Fitting a nanobody to a bacterial N-acetyltransferase

An isoleucine lies on a strand of this bacterial N-acetyltransferase, a greasy side chain just two positions from a charged aspartate. The site around it has the same mixed character, with methionine and leucine in one part and histidines and acidic residues in another.

The target sequence is: MTIQQSDDGKHGTFQLFEGKVLAGEMAYTWAGDEMLIIDHTDVNEDFRGQGVGRKLLDELIAFVRERQVKVIPLCPFAKSVFDKDPSIRDVLKV

The starting binder, a nanobody of 119 residues, is: EVQLVESGGGVVQPGGSLRLSCAASGSTYRLLLAAWYRQAPGKQRELVALILEDGTTDSADSVKGRFTISRVNAKDTVYLQMNSLRPEDTALYYCYMLFRRGSPAYDYWGQGTLVTVSS

The predicted pose of the binder on its target:
Amino acid sequence: MTIQQSDDGKHGTFQLFEGKVLAGEMAYTWAGDEMLIIDHTDVNEDFRGQGVGRKLLDELIAFVRERQVKVIPLCPFAKSVFDKDPSIRDVLKV
Amino acid sequence: EVQLVESGGGVVQPGGSLRLSCAASGSTYRLLLAAWYRQAPGKQRELVALILEDGTTDSADSVKGRFTISRVNAKDTVYLQMNSLRPEDTALYYCYMLFRRGSPAYDYWGQGTLVTVSS
Repeated sequence: MTIQQSDDGKHGTFQLFEGKVLAGEMAYTWAGDEMLIIDHTDVNEDFRGQGVGRKLLDELIAFVRERQVKVIPLCPFAKSVFDKDPSIRDVLKV
Repeated sequence: EVQLVESGGGVVQPGGSLRLSCAASGSTYRLLLAAWYRQAPGKQRELVALILEDGTTDSADSVKGRFTISRVNAKDTVYLQMNSLRPEDTALYYCYMLFRRGSPAYDYWGQGTLVTVSS
């Protein structure tokens, strides 16, 4: 599985592929220069139960840590992971 | 098309108060997040305060205890109550709103309202 990122300076996505098949996507929006909003996560139903959402989140966390920006997880999936895992809360804005 | 209209700016003496308001027109979408930013001449734009859909708020350390963000759920109107104003609070204040319009969410910025704190 490979992850691809696209970012046009306002909106961006992380997409996880199994070959040419899209397994899932996590979308985000920049809010100014210092803050990144995770606005949705979509997982292909054929890939449910394979940790696709967490893999996408981990890649996004690495991205924001490298750039020292903060995250607001409005997406319910991402919110729930932050609520359960203290080890990634260093990137949370709130 | 969504448009944000700020109001409430003006000139005030140190220690005074102002209430900024921001109203979204043309939107029937769910408001996910609203915020106030400010930019002083020659400085970078900075986040002042934010409010999430669930009522959670956060504010910059420089304004904690003095500024309070709030919203009126039924009207997509957001307020910034600014108390104990200082000369360093002088800036152009921008409203920011993020709406759920499907995927992706869409954000909008206001044109800004000027706050001047001087003797």

Residues are numbered sequentially along each chain, with no antibody scheme. Every structure and every effect on binding described here is computed, and none is measured.

The isoleucine is the target's I37, and at the start it touches the binder's L98. The rest of the binder's CDR3 loop runs past the target's K10, H11, D39 and H40, while CDR2 covers M35, I72, K93 and V94. Each variant is compared with the parent sequence, meaning the best design up to that point.

Modelling D107T against the target places it level with the parent sequence. The binder's D107 forms a salt bridge with the target's K10, whereas threonine only grazes H11 and T29. Elsewhere, the binder's S103 loses its hydrogen bond to H40, while its Y37 and L98 pick up contacts with G32 and T29. Gains and losses may cancel, and the edit is not kept.

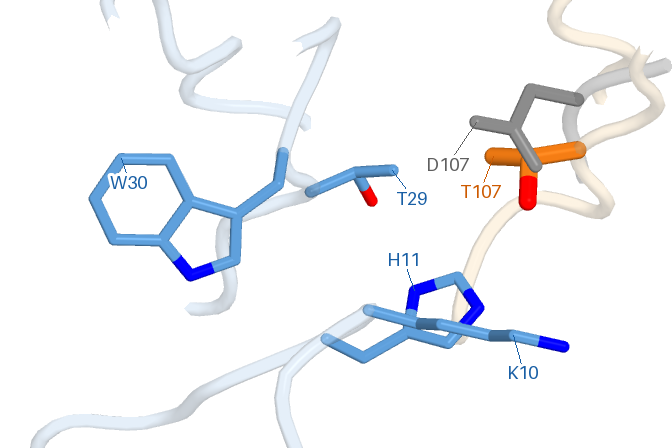
D107T beside the target's K10, H11, T29 and W30, with the old side chain gray, the new one orange and target residues blue. The close-ups each come from a single predicted structure, whose polar contacts are dashed; only those that persist from model to model count as bonds in the text.

If you make S103R, predicted binding goes up. The CDR3 serine hydrogen-bonds to the target's H40. Arginine lies against that histidine and also forms a salt bridge with D42, so the gain plausibly comes from reaching a polar partner that serine is too short to meet. The edit is carried forward.

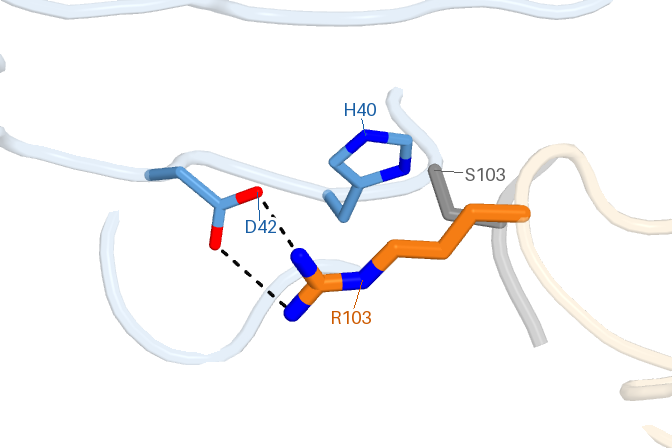
S103R with the target's H40 and D42.

For predicted binding, Y29G+R103S is harmful. Binder position 29, in CDR1, has no lasting contact with the target as either residue. Serine at 103 gives up the D42 salt bridge and hardly reaches H40, and neighboring P104 leaves the target's H11. The visible losses cluster around 103, but this pair cannot separate the two edits, and neither is kept.

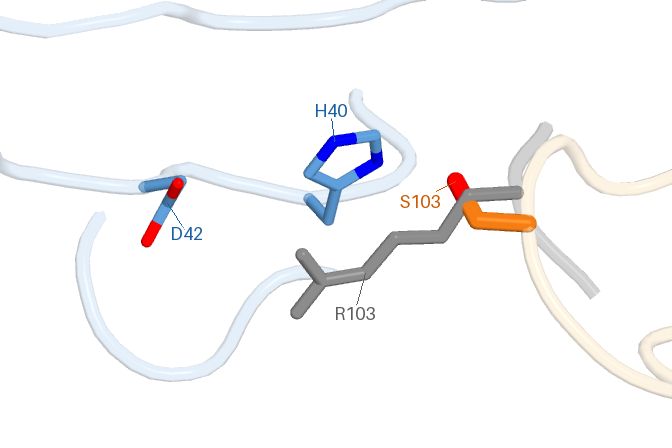
The R103S edit of the pair, with the target's H40 and D42.

The L33Y variant is classed as reducing predicted affinity. The binder's L33, in CDR1, rests on the target's I37. Tyrosine spreads over A31, M35, I37 and I72, but the binder's framework residue L47 loses its hold on M35. Touching more of the target need not mean fitting it better: the ring may crowd a space that suits leucine, which stays.

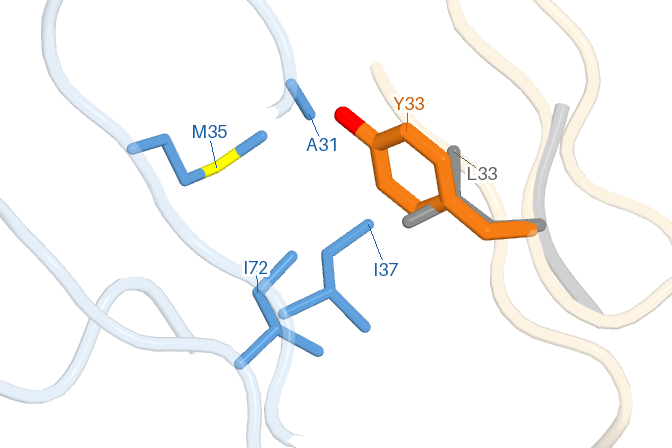
L33Y among the target's A31, M35, I37 and I72.

Relative to the parent sequence, A105G makes the modelled interaction weaker. The backbone of this CDR3 alanine hydrogen-bonds to the target's H11 and D39, while glycine only brushes those residues and T29. Glycine has the same backbone groups but much more freedom, so the methyl group probably helps hold the loop in shape. Alanine is retained.

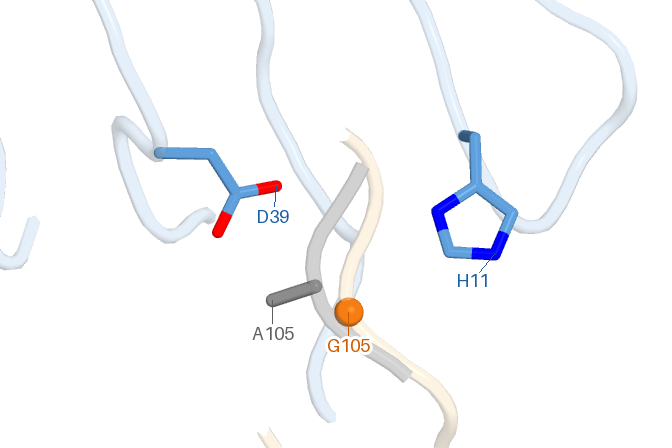
A105G near the target's H11 and D39.

The calculation puts L50G far below the parent sequence. The binder's L50, in CDR2, sits against the target's M35 and K93. With glycine there, the complex cannot be placed reliably, so there are no new contacts to read. Removing the side chain likely leaves a hole in the hydrophobic part of the interface, and the edit is dropped.

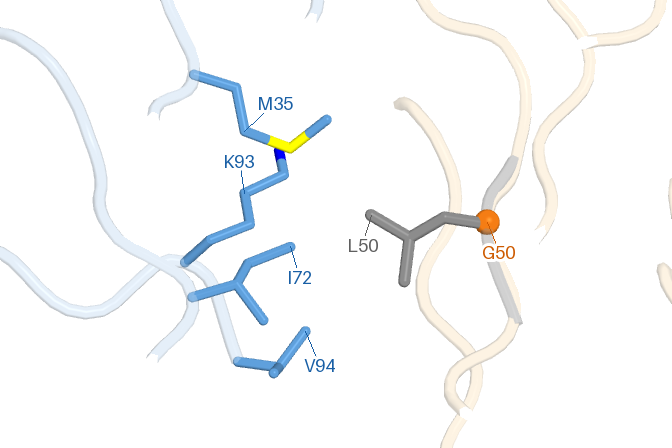
L50G laid onto the parent's pose, with the target's M35, I72, K93 and V94.

Make L98Y, and binding is expected to rise. Leucine at this CDR3 position touches the target's I37. Tyrosine keeps that contact, extends to T29 and L74, and hydrogen-bonds to D39. The loop adjusts around it, with the binder's R101 engaging D39 as R100 and A105 lose their bonds to it. A greasy ring with a polar tip seems well suited to a spot where isoleucine and aspartate sit together. L98Y joins the parent sequence.

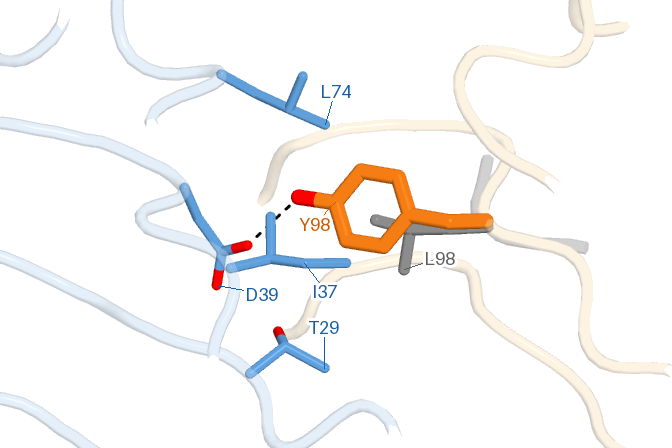
L98Y with the target's T29, I37, D39 and L74.

G102N is inconsequential for computed binding. The binder's G102 makes a backbone hydrogen bond to the target's H40, which asparagine only skims. The contacts don't explain why losing that bond costs so little. Glycine stays.

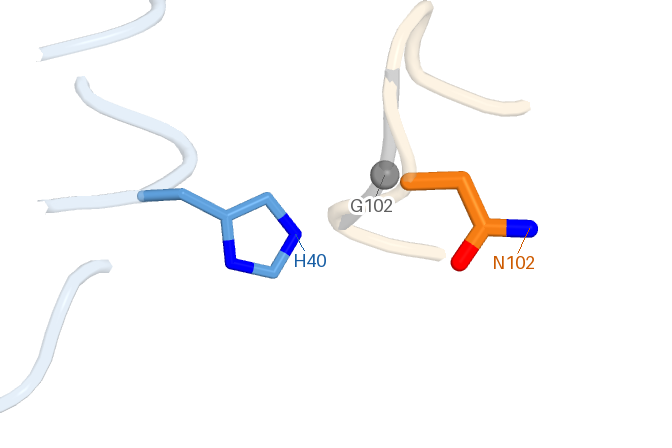
G102N next to the target's H40.

D58L comes out as neutral for predicted affinity. The CDR2 aspartate forms a salt bridge with the target's K93 and touches V94. Leucine leans on both, while the binder's L50 loses contact with K93. A lysine offers a greasy stem as well as a charged tip, so hydrophobic contact may stand in for the ion pair. The parent is unchanged.

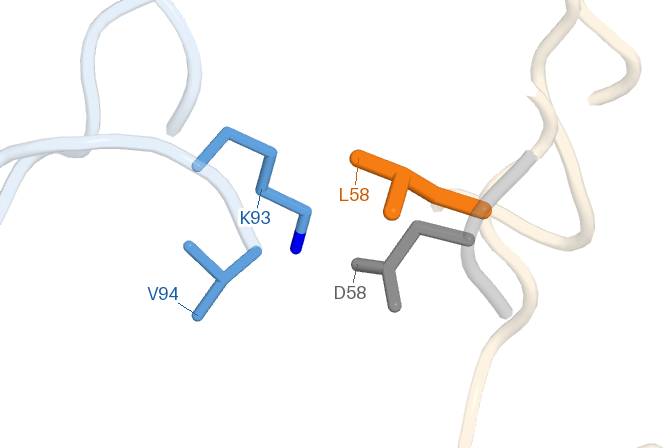
D58L against the target's K93 and V94.

Compared with the parent sequence, R103N leaves the predicted interaction neither stronger nor weaker. In this parent, the binder's R103 forms salt bridges with the target's E25 and D42. Asparagine instead hydrogen-bonds to E25 and touches A27. A positive charge is apparently optional, provided the side chain finds a partner in this acidic patch. Arginine remains.

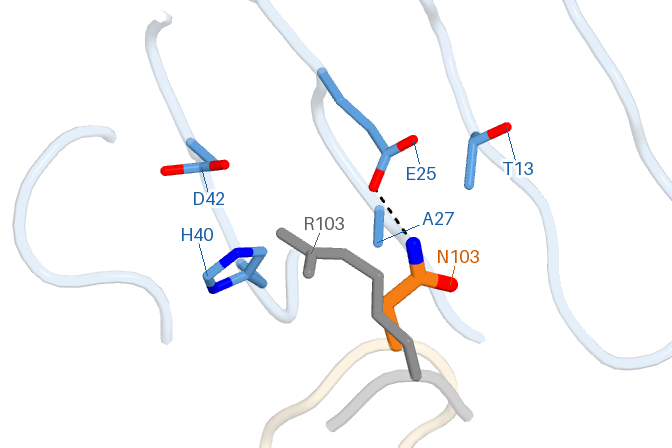
R103N with the target's T13, E25, A27, H40 and D42.

Modelling places D58E level with the parent sequence. Glutamate keeps the binder's negative charge and its contact with the target's V94, yet the longer side chain no longer pairs with K93. Taken with D58L, this suggests that the salt bridge contributes little. The edit is not adopted.

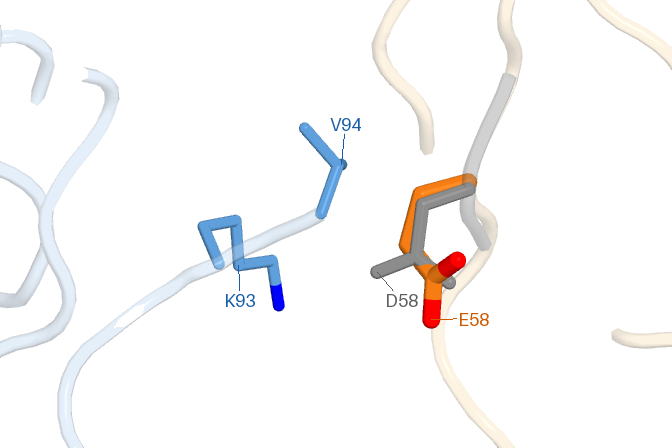
D58E beside the target's K93 and V94.

If you make D107T on the present parent, predicted binding goes up. The binder's D107 now hydrogen-bonds to the target's H11, and threonine makes only glancing contact with K10 and T29. Nearby, the binder's Y96 gains a hydrogen bond to the backbone of W30, while R101 lets go of D39 and L74. The benefit looks indirect, perhaps from a reseating of CDR3. The same edit was neutral before S103R and L98Y arrived, so its value appears to depend on the rest of the loop. This time it is kept.

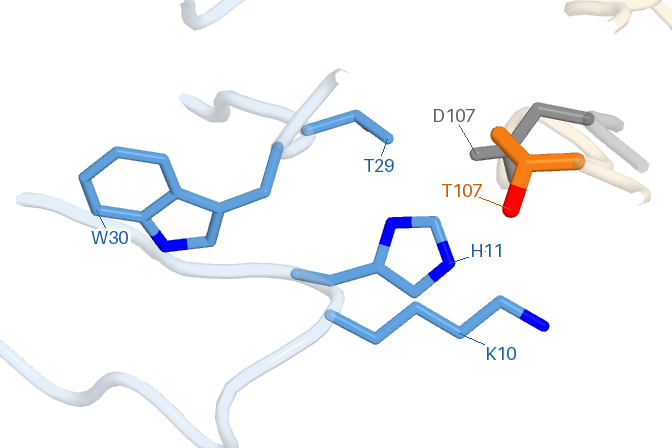
D107T with the target's K10, H11, T29 and W30.

For predicted binding, D58E+Y98K is very harmful. In the parent, the binder's D58 meets K93 and V94, and Y98 covers T29, I37, D39 and L74. The variant yields no trustworthy arrangement of the complex. Since D58E alone was neutral on the previous parent, suspicion falls on the lysine, which would put a charge against I37 and L74 where a ring had been. Both edits are discarded.

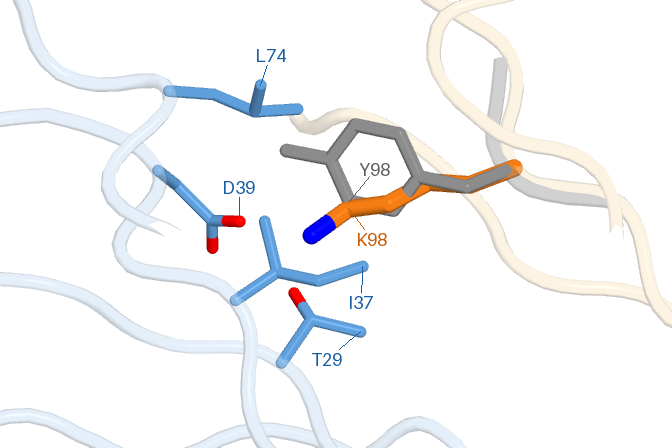
The Y98K edit of the pair laid onto the parent's pose, with the target's T29, I37, D39 and L74.

The L32R+T57I variant counts as affinity-enhancing in the prediction. Binder position 32, in CDR1, touches the target's L74 as either leucine or arginine, whose long stem can serve as a hydrophobic surface. Position 57, in CDR2, has no persistent target contact before or after. The contacts don't account for the gain, and neither edit can be credited alone. Both are carried forward.

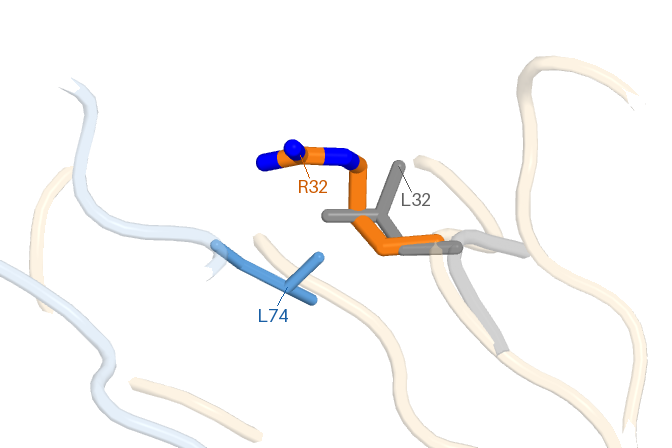
The L32R edit of the pair, with the target's L74.

Relative to the parent sequence, T107D makes the computed interaction weaker. In place of threonine's faint contacts, aspartate restores the hydrogen bond to the target's H11, and the binder's R101 returns to D39 and L74. However, Y96 loses its bond to the W30 backbone, R32 leaves L74, and Y98 no longer lies against D39. This supports the idea that position 107 acts through its neighbors. Threonine stays.

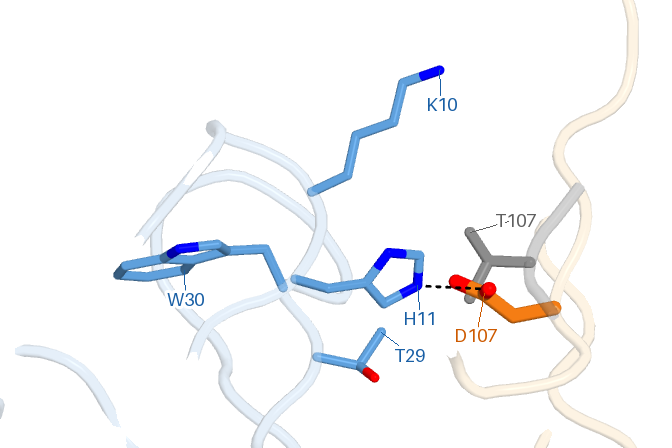
T107D near the target's K10, H11, T29 and W30.

On its own, R103S is predicted to fall below the parent sequence. The binder's arginine bridges to the target's E25 and D42 and rests on H40, whereas serine scarcely meets H40. Unlike asparagine, it finds no partner in the acidic patch, which probably explains the difference. It could also account for the earlier loss with Y29G+R103S. Arginine is kept.

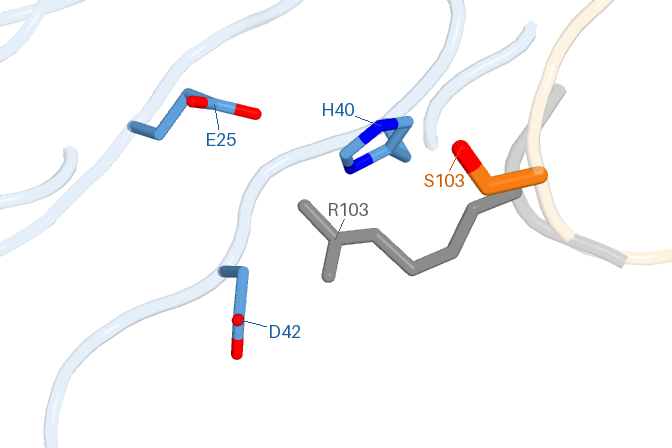
R103S with the target's E25, H40 and D42.

Make L33R, and predicted binding drops steeply. The binder's L33 nestles against the target's I37 and I72, and with arginine there is no dependable model of the complex. Burying a long, charged side chain between isoleucines is likely to be costly. With tyrosine also disfavored, the position seems to need a hydrophobic residue of modest size, and leucine remains.

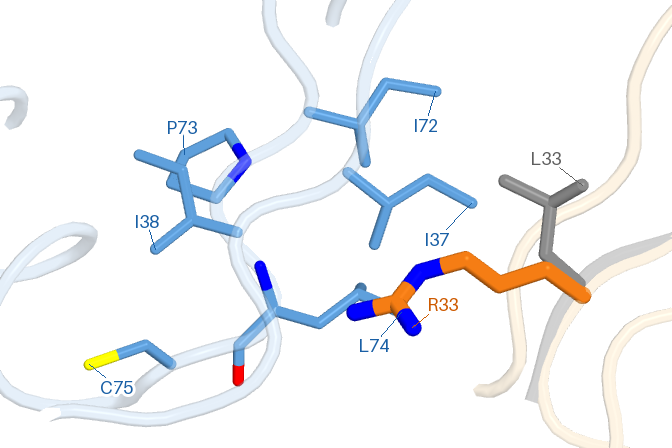
L33R laid onto the parent's pose, with the target's I37, I38, I72, P73, L74 and C75.

R100L is detrimental to modelled binding. The CDR3 arginine lies along the target's D39 and hydrogen-bonds to its backbone. Leucine cannot donate a side-chain hydrogen bond and keeps no regular contact with the target. The binder's P104 and A105 gain contacts with H11, apparently too little to compensate, and the edit is dropped.

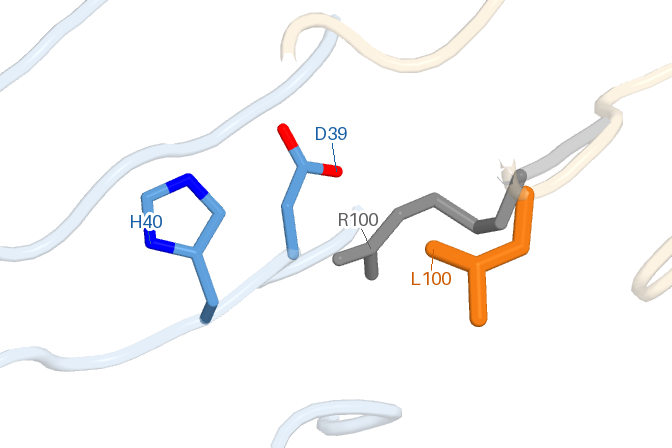
R100L beside the target's D39 and H40.

The best design overall carries L32R+T57I+L98Y+S103R+D107T. Its predicted binding is far better than that of the starting nanobody, and its interface is modelled with confidence.

The final sequence is: EVQLVESGGGVVQPGGSLRLSCAASGSTYRLRLAAWYRQAPGKQRELVALILEDGTIDSADSVKGRFTISRVNAKDTVYLQMNSLRPEDTALYYCYMYFRRGRPAYTYWGQGTLVTVSS

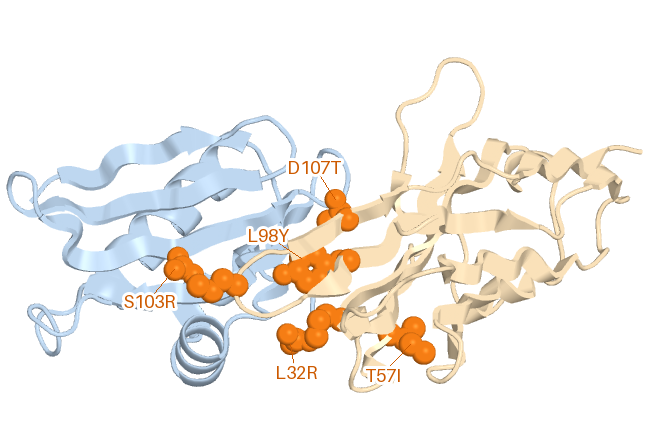
The whole final complex, with the target pale blue, the binder pale orange and the side chains that differ from the start as orange spheres.

The predictions favor a binder that covers the target's M35, I37 and I72 with well-fitted hydrophobic side chains, here the leucines at binder positions 33 and 50. At 98 they favor tyrosine, which spans the target's I37 and L74 while hydrogen-bonding to D39. Along the polar stretch, they prefer arginine at binder position 100 for the D39 backbone, and arginine or asparagine at 103 to engage the acidic patch of E25 and D42. Alanine at 105 and, in the final loop, threonine at 107 seem to help by positioning CDR3. Position 58 is more forgiving, accepting aspartate, glutamate or leucine beside the target's V94.

The models argue against extra bulk or charge at binder position 33, glycine at 50 or 105, leucine at 100, serine at 103 and, probably, lysine at 98. They also give little reason to protect every salt bridge, since those to the target's K10 and K93 can each be lost with little change in predicted binding.